# A nanobody against the UPF0235 protein A2V86_14375

The nanobody covers a surface of strands and loops on the bacterial UPF0235 protein A2V86_14375. This surface includes a largely hydrophobic N-terminal strand, a second strand that mixes isoleucines with charged residues, and nonpolar side chains from the C-terminal loop region.

Target sequence: MENIILKVYLQPRSSKNEIVGPYRDGIKVKVTAPPVDEKANEALIRFLSKELGIPPSQVEIIKGQRSREKTLSISGIKNLVDLPNSSKCLDFKGKIH

Starting nanobody: EVQLVESGGGLVQAGGSLRLFCAASGFTISGYNMAWLRQAPGKRREWVAMISEGGDLDYADSVKDRFTISRDNAKNTVSLQMNSLKPEDTAIYFCAALKYIPGTPILYVYHWGQGTQVTVSS

Predicted starting complex, target first:
């Protein structure tokens, strides 16, 4: 069972969906959805699951459901990607056993 | 054989207290961030608390000021003191050992415990 935990700083009401890159102890992600908790959360899950090529059910918000600072649990990723810039996906380099 | 084994769960009245323990075998916790998560019936897993390798604390808003996570590297254990328990705290509580993937802000979960049931009656 492969599982990662990642802090996301979410910016809703943006012009496009975008993984901006490293930010504090996590990453910053922009979504176009309004800053209504459920809509922004759904947009984040859909966007990240699409970028990672995994089902939305494998992206879970485990902390910060009502906060722009969220903690996500992401399961079933074979490779992690480097996220220094907005176009990168998670890529798991195989150093994790 | 690597294991995390939770204990201390049970049935308690609202307003009561419980102390959960997580014992690690087959590895040492000193190099890991250690966390508690929980899963209530019909709900997704949620964050409860984390204590970093260096002792920094992170709590979910719903439990801060009521729950205290601590670690004892010498005994290879982590504990969760839960006070002022509410029915919404009813869940299976899981211990987890995590490390940052080098050069990234991503935590990888190396080990999960099997969970211990906490039931808070009204």
């Amino acid at each position: 069972m492969e599982n990662i935990i990642l802090k996301v700083y979410l910016q809703p009401r943006s012009s496009k969906n975008e993984i901006v890159g490293p930010y504090r102890d996590g990453i910053k992600v922009k979504v176009t959805a309004p800053p209504v908790d459920e809509k922004a959360n759904e947009a984040l899950i859909r966007f990240l699951s699409k970028e990672l090529g995994i089902p939305p059910s494998q992206v879970e918000i485990i902390k910060g459901q009502r906060s722009r600072e969220k903690t996500l649990s992401i399961s079933g990723i074979k490779n992690l990607v480097d996220l220094p810039n907005s176009s990168k996906c998670l890529d798991f380099k195989g150093k994790i056993h | 054989e690597v294991q995390l084994v939770e204990s201390g769960g049970g049935l308690v009245q609202a307003g009561g207290s419980l102390r959960l323990f997580c014992a690690a075998s087959g590895f040492t916790i000193s190099g890991y961030n250690m966390a508690w998560l929980r899963q209530a019936p019909g709900k997704r897993r949620e964050w409860v608390a984390m204590i970093s390798e260096g002792g920094d604390l992170d709590y979910a808003d719903s439990v801060k000021d009521r729950f205290t996570i601590s670690r004892d590297n010498a005994k290879n254990t982590v504990s969760l003191q839960m006070n002022s328990l509410k029915p919404e705290d009813t869940a299976i509580y899981f211990c987890a050992a995590l490390k940052y993937i080098p050069g990234t802000p991503i935590l990888y979960v190396y080990h999960w415990g099997q969970g211990t049931q906490v039931t808070v009656s009204s």

Numbering runs sequentially along each chain, without an antibody scheme. All structures here are computed, as is every judgment of whether a replacement helps or harms binding; nothing is measured.

In the starting model, CDR3 pairs with the target's N-terminal strand through backbone hydrogen bonds, binder L107 to target I5 and binder V109 to target N3. In the framework, R45 forms a salt bridge with target E60, and W47 lies against target I5, I62 and K63. In CDR2, D58 forms a salt bridge with target K63.

Each trial makes one replacement in the binder, starting from the current lead, the best design so far. Only improvements are carried forward.

## Side chains of CDR3 and CDR2

Trial 1 makes Y108L in CDR3, where the tyrosine rests against target F92. The computed call is far worse. The variant cannot be placed reliably on the target, so its contacts are unknown. The position may need a flat ring or a polar group, and leucine has neither.

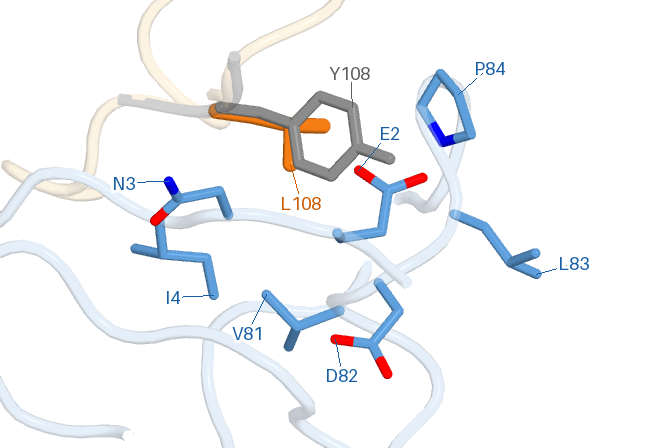
Y108L near target E2, N3, I4 and L83, with the old side chain gray, the new one orange and target residues blue, as in all close-ups. These views use one predicted model apiece and draw its polar contacts as dashes; only those that persist from model to model count as bonds in the text.

Trial 2 makes L98M at a CDR3 leucine that lies against target I5. With L98M applied, binding is predicted to be enhanced, and the variant becomes the current lead. Methionine only grazes target I5, so added contact does not explain the gain. Its flexible, unbranched chain may be easier to accommodate.

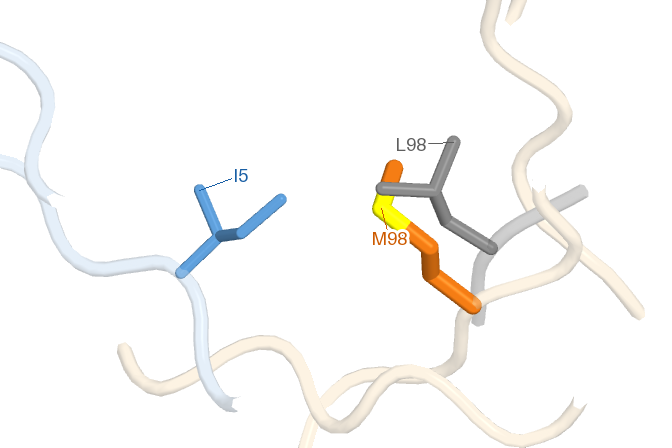
L98M beside target I5.

Trial 3 makes D56R in CDR2, where the aspartate has no lasting contact with the target. The predicted verdict is a gain, and D56R joins L98M in the current lead. Arginine finds no stable partner either, and binder W47 loses its contact with target I5. The charge reversal could act at a distance, but the contacts leave the result unexplained.

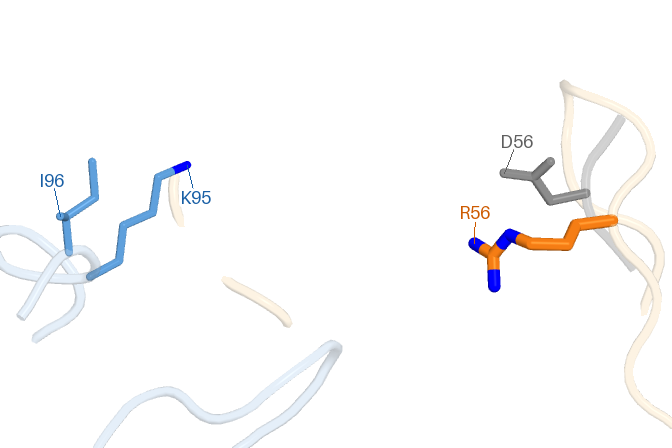
D56R with target K95 and I96.

## The CDR3 strand

Trial 4 makes V109L. The valine hydrogen-bonds backbone to backbone with target N3 and fits against target N3 and I5. The modelled effect on target engagement is a large reduction relative to the current lead. No dependable binding arrangement emerges. Leucine is longer and lacks the branch at the beta carbon that suits valine to strands, so it may disrupt the pairing.

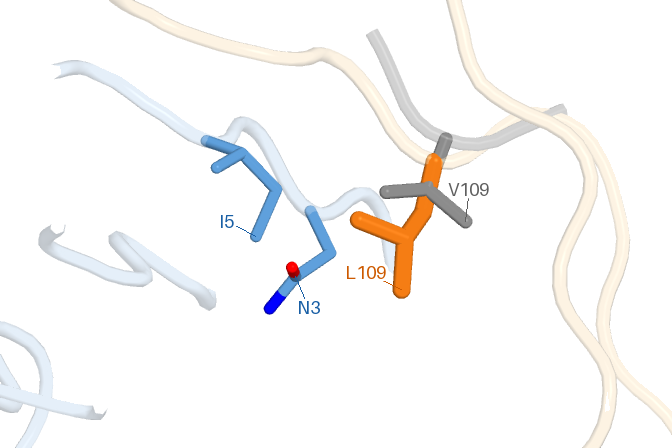
V109L laid onto the earlier design's pose, with target N3 and I5.

Trial 5 makes L107F, at a leucine that meets target I5 with both its backbone and its side chain. The prediction comes out far worse. The model leaves the variant's position uncertain. A rigid aromatic ring may be too bulky to sit beside the paired strands.

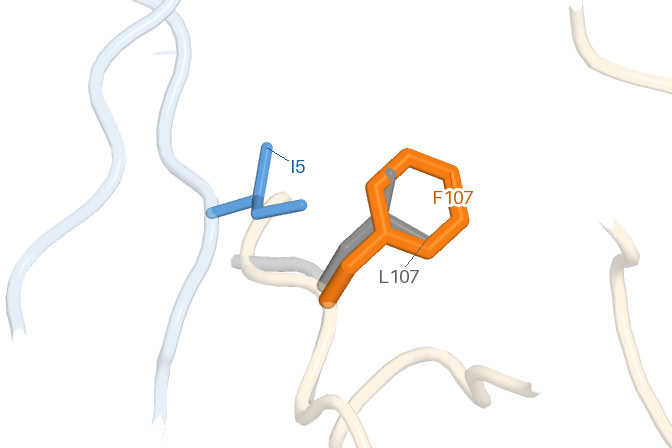
L107F beside target I5.

Trial 6 makes Y108H. In the current lead, the tyrosine only brushes target E2, N3, I4 and L80. With histidine in place, binding is expected to strengthen, and the current lead now carries L98M, D56R and Y108H. The histidine forms a hydrogen bond to target E2. Its smaller polar ring plausibly trades several glancing contacts for a specific one with the carboxylate.

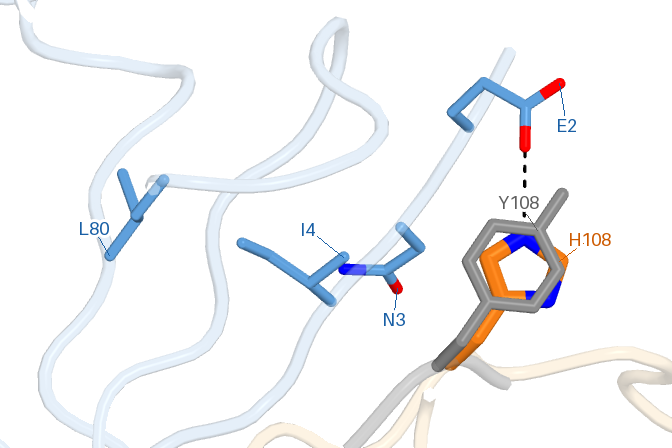
Y108H among target E2, N3, I4 and L80.

## The CDR3 tip

Trial 7 makes I106L, where isoleucine nestles among target I4, L6, L80 and F92. The computed verdict is a loss. Leucine keeps target I4 and L6 but exchanges L80 and F92 for L83. Binder H108 gains target I4, while the current lead's contacts from binder I101 to target N79 and binder P105 to target D25 disappear. Moving the side chain's branch point seems to reseat the loop.

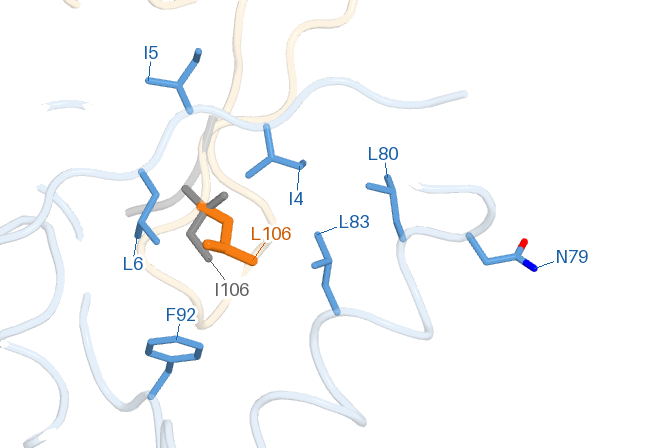
I106L with target I4, L6, L80, L83 and F92.

Trial 8 makes T104Y at a threonine that leans on target F92. Predicted engagement is reduced relative to the current lead. Tyrosine reaches target P84 and L90 instead and hydrogen-bonds to the L90 backbone. Other contacts appear elsewhere, but binder I101 loses target N79 and binder I106 loses target L80. The new interactions apparently do not make up for the displaced ones.

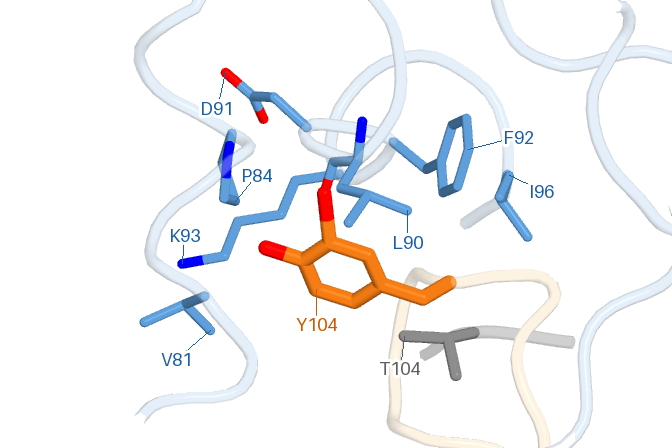
T104Y with target P84, L90 and F92.

Trial 9 makes I101S, where isoleucine sits against target N79. The modelled call is far worse. Serine holds no consistent contact with the target, and binder P105 parts from target D25. A short polar side chain probably cannot brace this side of the loop.

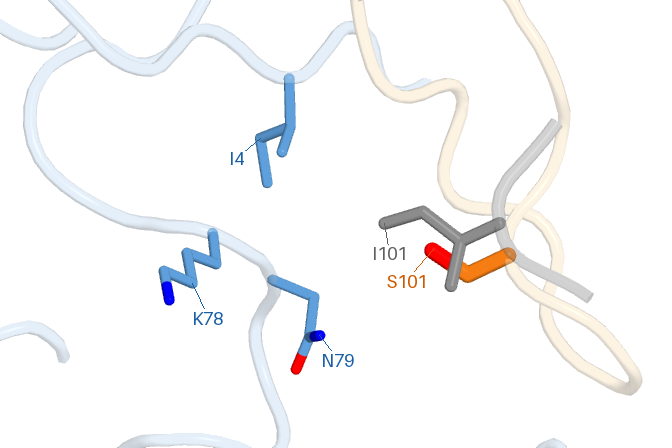
I101S near target I4, K78 and N79.

Trial 10 makes P105L at a proline touching target D25, G26 and F92. With P105L applied, predicted binding is greatly reduced. Leucine keeps target D25 and F92, loses G26 and reaches G94 and I96. Since it still finds partners, the likelier cost is the loss of proline's backbone constraint, which may shape the turn.

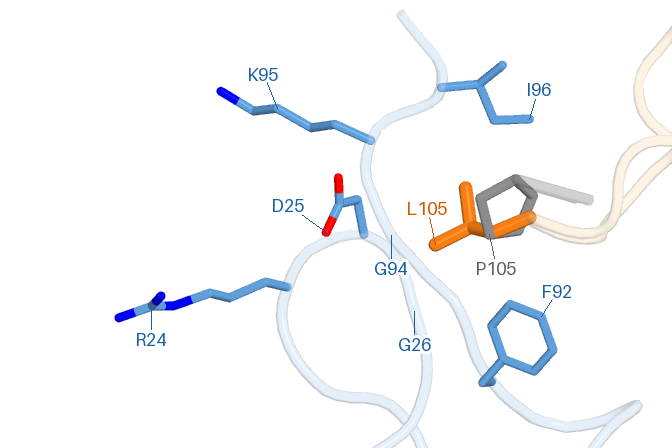
P105L with target D25, G26, F92, G94 and I96.

Trial 11 makes T104V, again at the threonine beside target F92. The predicted verdict is a loss. Valine makes no lasting target contact. Binder W47 regains target I5, but binder I101 and I106 lose target N79 and L80, respectively. Valine is nearly threonine's shape, which suggests that the hydroxyl helps organize the loop.

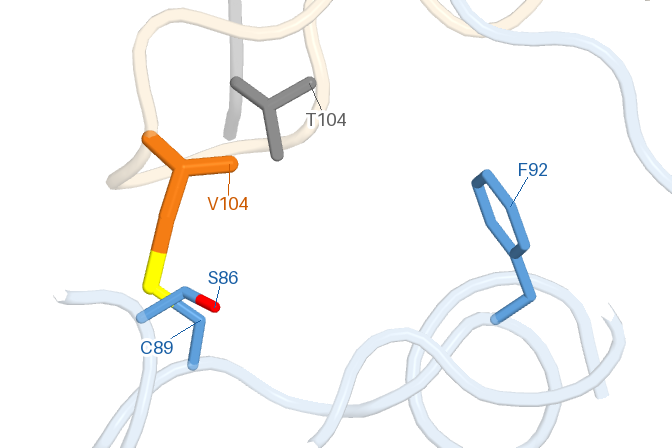
T104V near target S86, C89 and F92.

## Along the target's strands

Trial 12 makes V109F, at the valine paired with target N3 and lying against target I5. Computed engagement falls far below that of the current lead. The variant has no reliable placement. As with leucine, a larger side chain may keep the backbones apart, however hydrophobic it is.

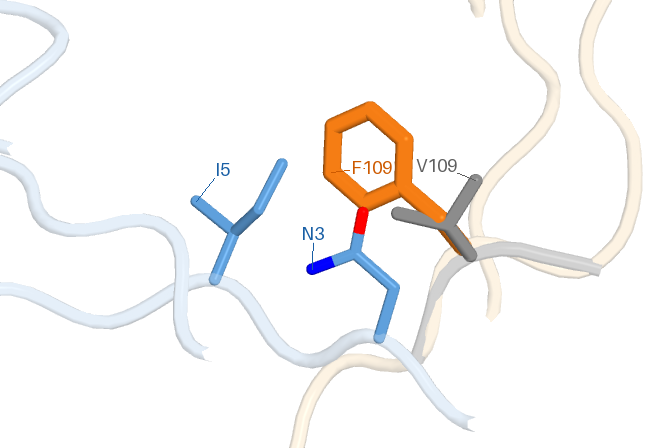
V109F laid onto the earlier design's pose, with target N3 and I5.

Trial 13 makes Y59H in CDR2, where the tyrosine only skims target K63 in the current lead. The computed call is no real difference, so tyrosine stays. Histidine skims the same lysine, suggesting that this ring contributes little to the interface.

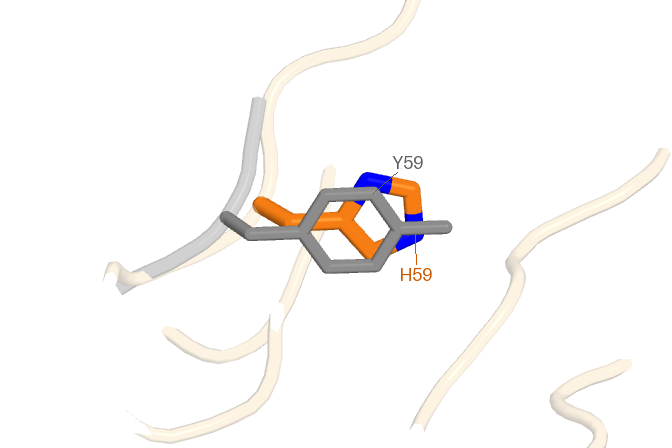
Y59H, with no target residue close enough to be drawn.

Trial 14 makes I106V, at the CDR3 isoleucine contacting target I4, L6, L80 and F92. With valine in place, binding is predicted to be roughly maintained, and the current lead is unchanged. Valine retains target I4 and L80, and binder W47 regains target I5. Unlike leucine, valine shares isoleucine's beta branch and its contact with target L80, which may matter more than size.

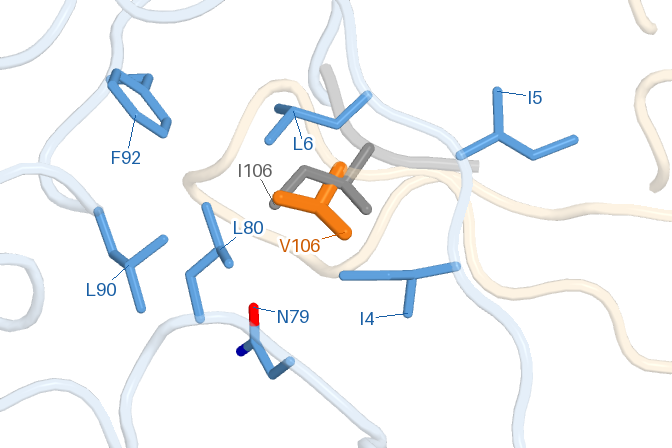
I106V with target I4, L6, L80 and F92.

Trial 15 makes L107Q, where leucine pairs with and rests on target I5. The modelled verdict is neutral, and leucine is kept. Glutamine preserves the backbone hydrogen bond without the side-chain packing, and binder P105 loses target D25. The backbone bond therefore looks like this position's main contribution.

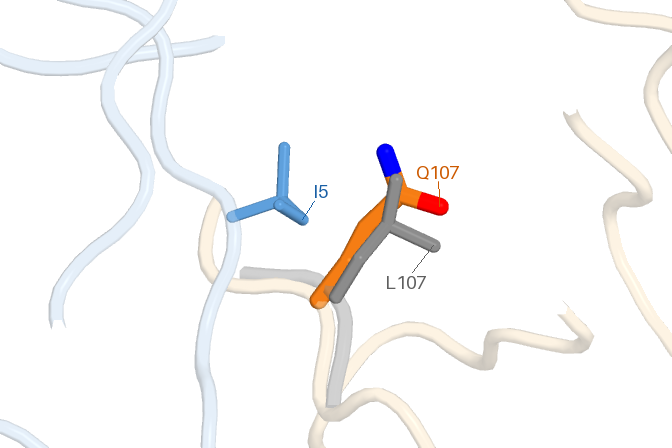
L107Q beside target I5.

Trial 16 makes V109Y, at the valine fitted against target N3 and I5. The expected effect on engagement is a steep drop from the current lead. No trustworthy complex results. Tyrosine follows leucine and phenylalanine, strengthening the inference that there is little spare room here.

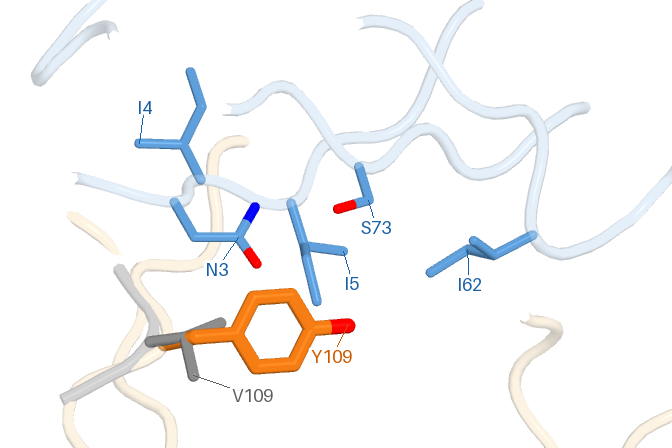
V109Y laid onto the earlier design's pose, with target N3, I5, I62 and S73.

## Across the CDR3 loop

Trial 17 makes T104H at the threonine touching target F92. The predicted call is far worse. Histidine contacts target P84 instead, and binder I101 loses target N79. Tyrosine, valine and histidine all give up these contacts with target F92 and N79, so threonine probably helps seat the whole tip.

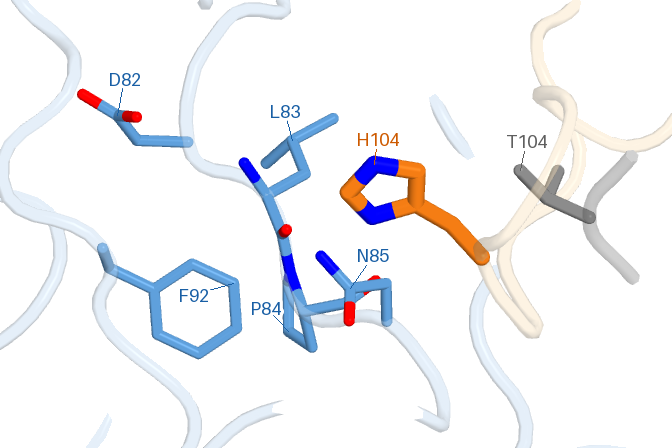
T104H with target L83, P84 and F92.

Trial 18 makes I101Y, at the isoleucine resting on target N79. With I101Y applied, modelled binding is much weaker. Tyrosine moves to target I4 and L80, binder W47 regains target I5, and binder P105 loses target D25. Both serine and tyrosine forfeit target N79 and D25, suggesting that a medium-sized aliphatic side chain best supports the loop.

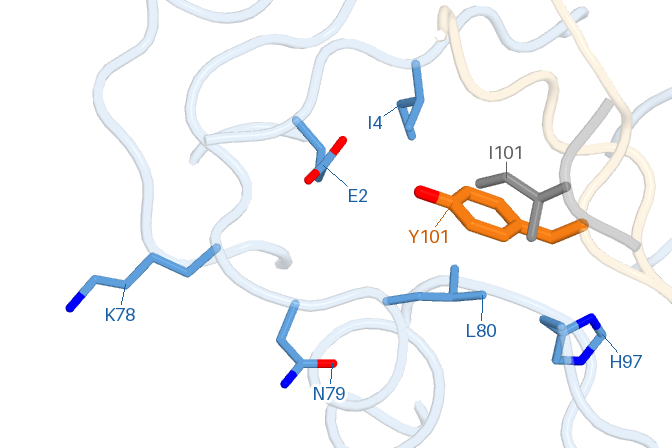
I101Y with target I4, N79 and L80.

Trial 19 makes L107K, at the leucine whose backbone and side chain meet target I5. The computed verdict is a large loss. The variant cannot be positioned with confidence. Because glutamine is tolerated, polarity alone is an unlikely cause; lysine's charge or extra length may be unwelcome beside this hydrophobic strand.

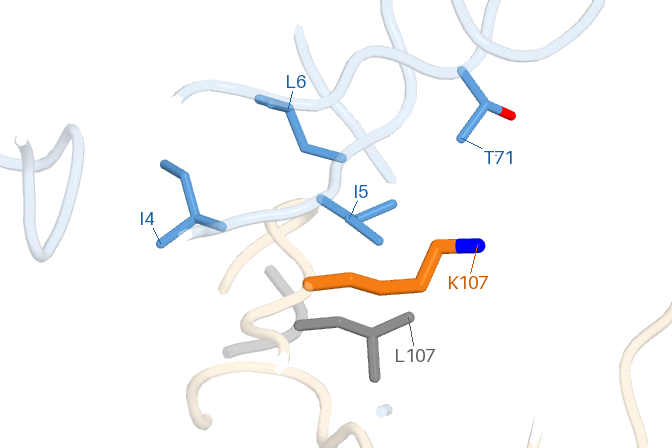
L107K laid onto the earlier design's pose, with target I4, I5, L6 and T71.

## The whole interface

The best design overall carries D56R, L98M and Y108H. Its predicted binding is far better than that of the starting nanobody, and its interface is modelled with moderate confidence.

Final nanobody: EVQLVESGGGLVQAGGSLRLFCAASGFTISGYNMAWLRQAPGKRREWVAMISEGGRLDYADSVKDRFTISRDNAKNTVSLQMNSLKPEDTAIYFCAAMKYIPGTPILHVYHWGQGTQVTVSS

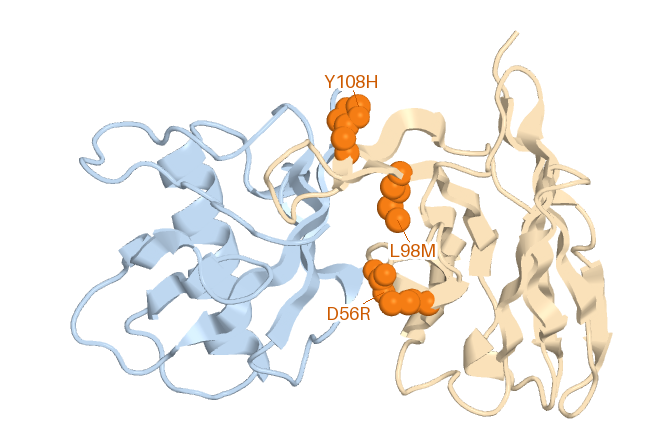
The final complex, with the target pale blue, the binder pale orange and the side chains changed by D56R, L98M and Y108H as orange spheres.

## What this surface wants from a binder

The predictions favor a CDR3 that pairs its backbone with target N3 and I5. Binder position 109 suits a compact valine, and 107 a neutral, medium-sized residue such as leucine or glutamine. Between them, histidine at 108 offers a hydrogen bond to target E2. Binder 106 suits a beta-branched hydrophobic residue against target I4 and L80.

At the tip, the models favor binder I101 against target N79, binder T104 against target F92, and binder P105 against target D25, G26 and F92. They also prefer methionine at binder 98 and arginine at 56, for reasons the contacts do not reveal.

Outside CDR3, binder R45 bonds with target E60 and S73, binder D58 forms a salt bridge with target K63, and binder W47 pairs its backbone with target I62 while covering target I62, K63 and T71. No trial tests these positions, so their importance is inferred from contacts alone.

The predictions argue against larger side chains at binder 109, phenylalanine or lysine at 107, leucine at 105, 106 or 108, and replacements at 101 or 104 that give up the tip's existing contacts, even when they make new ones.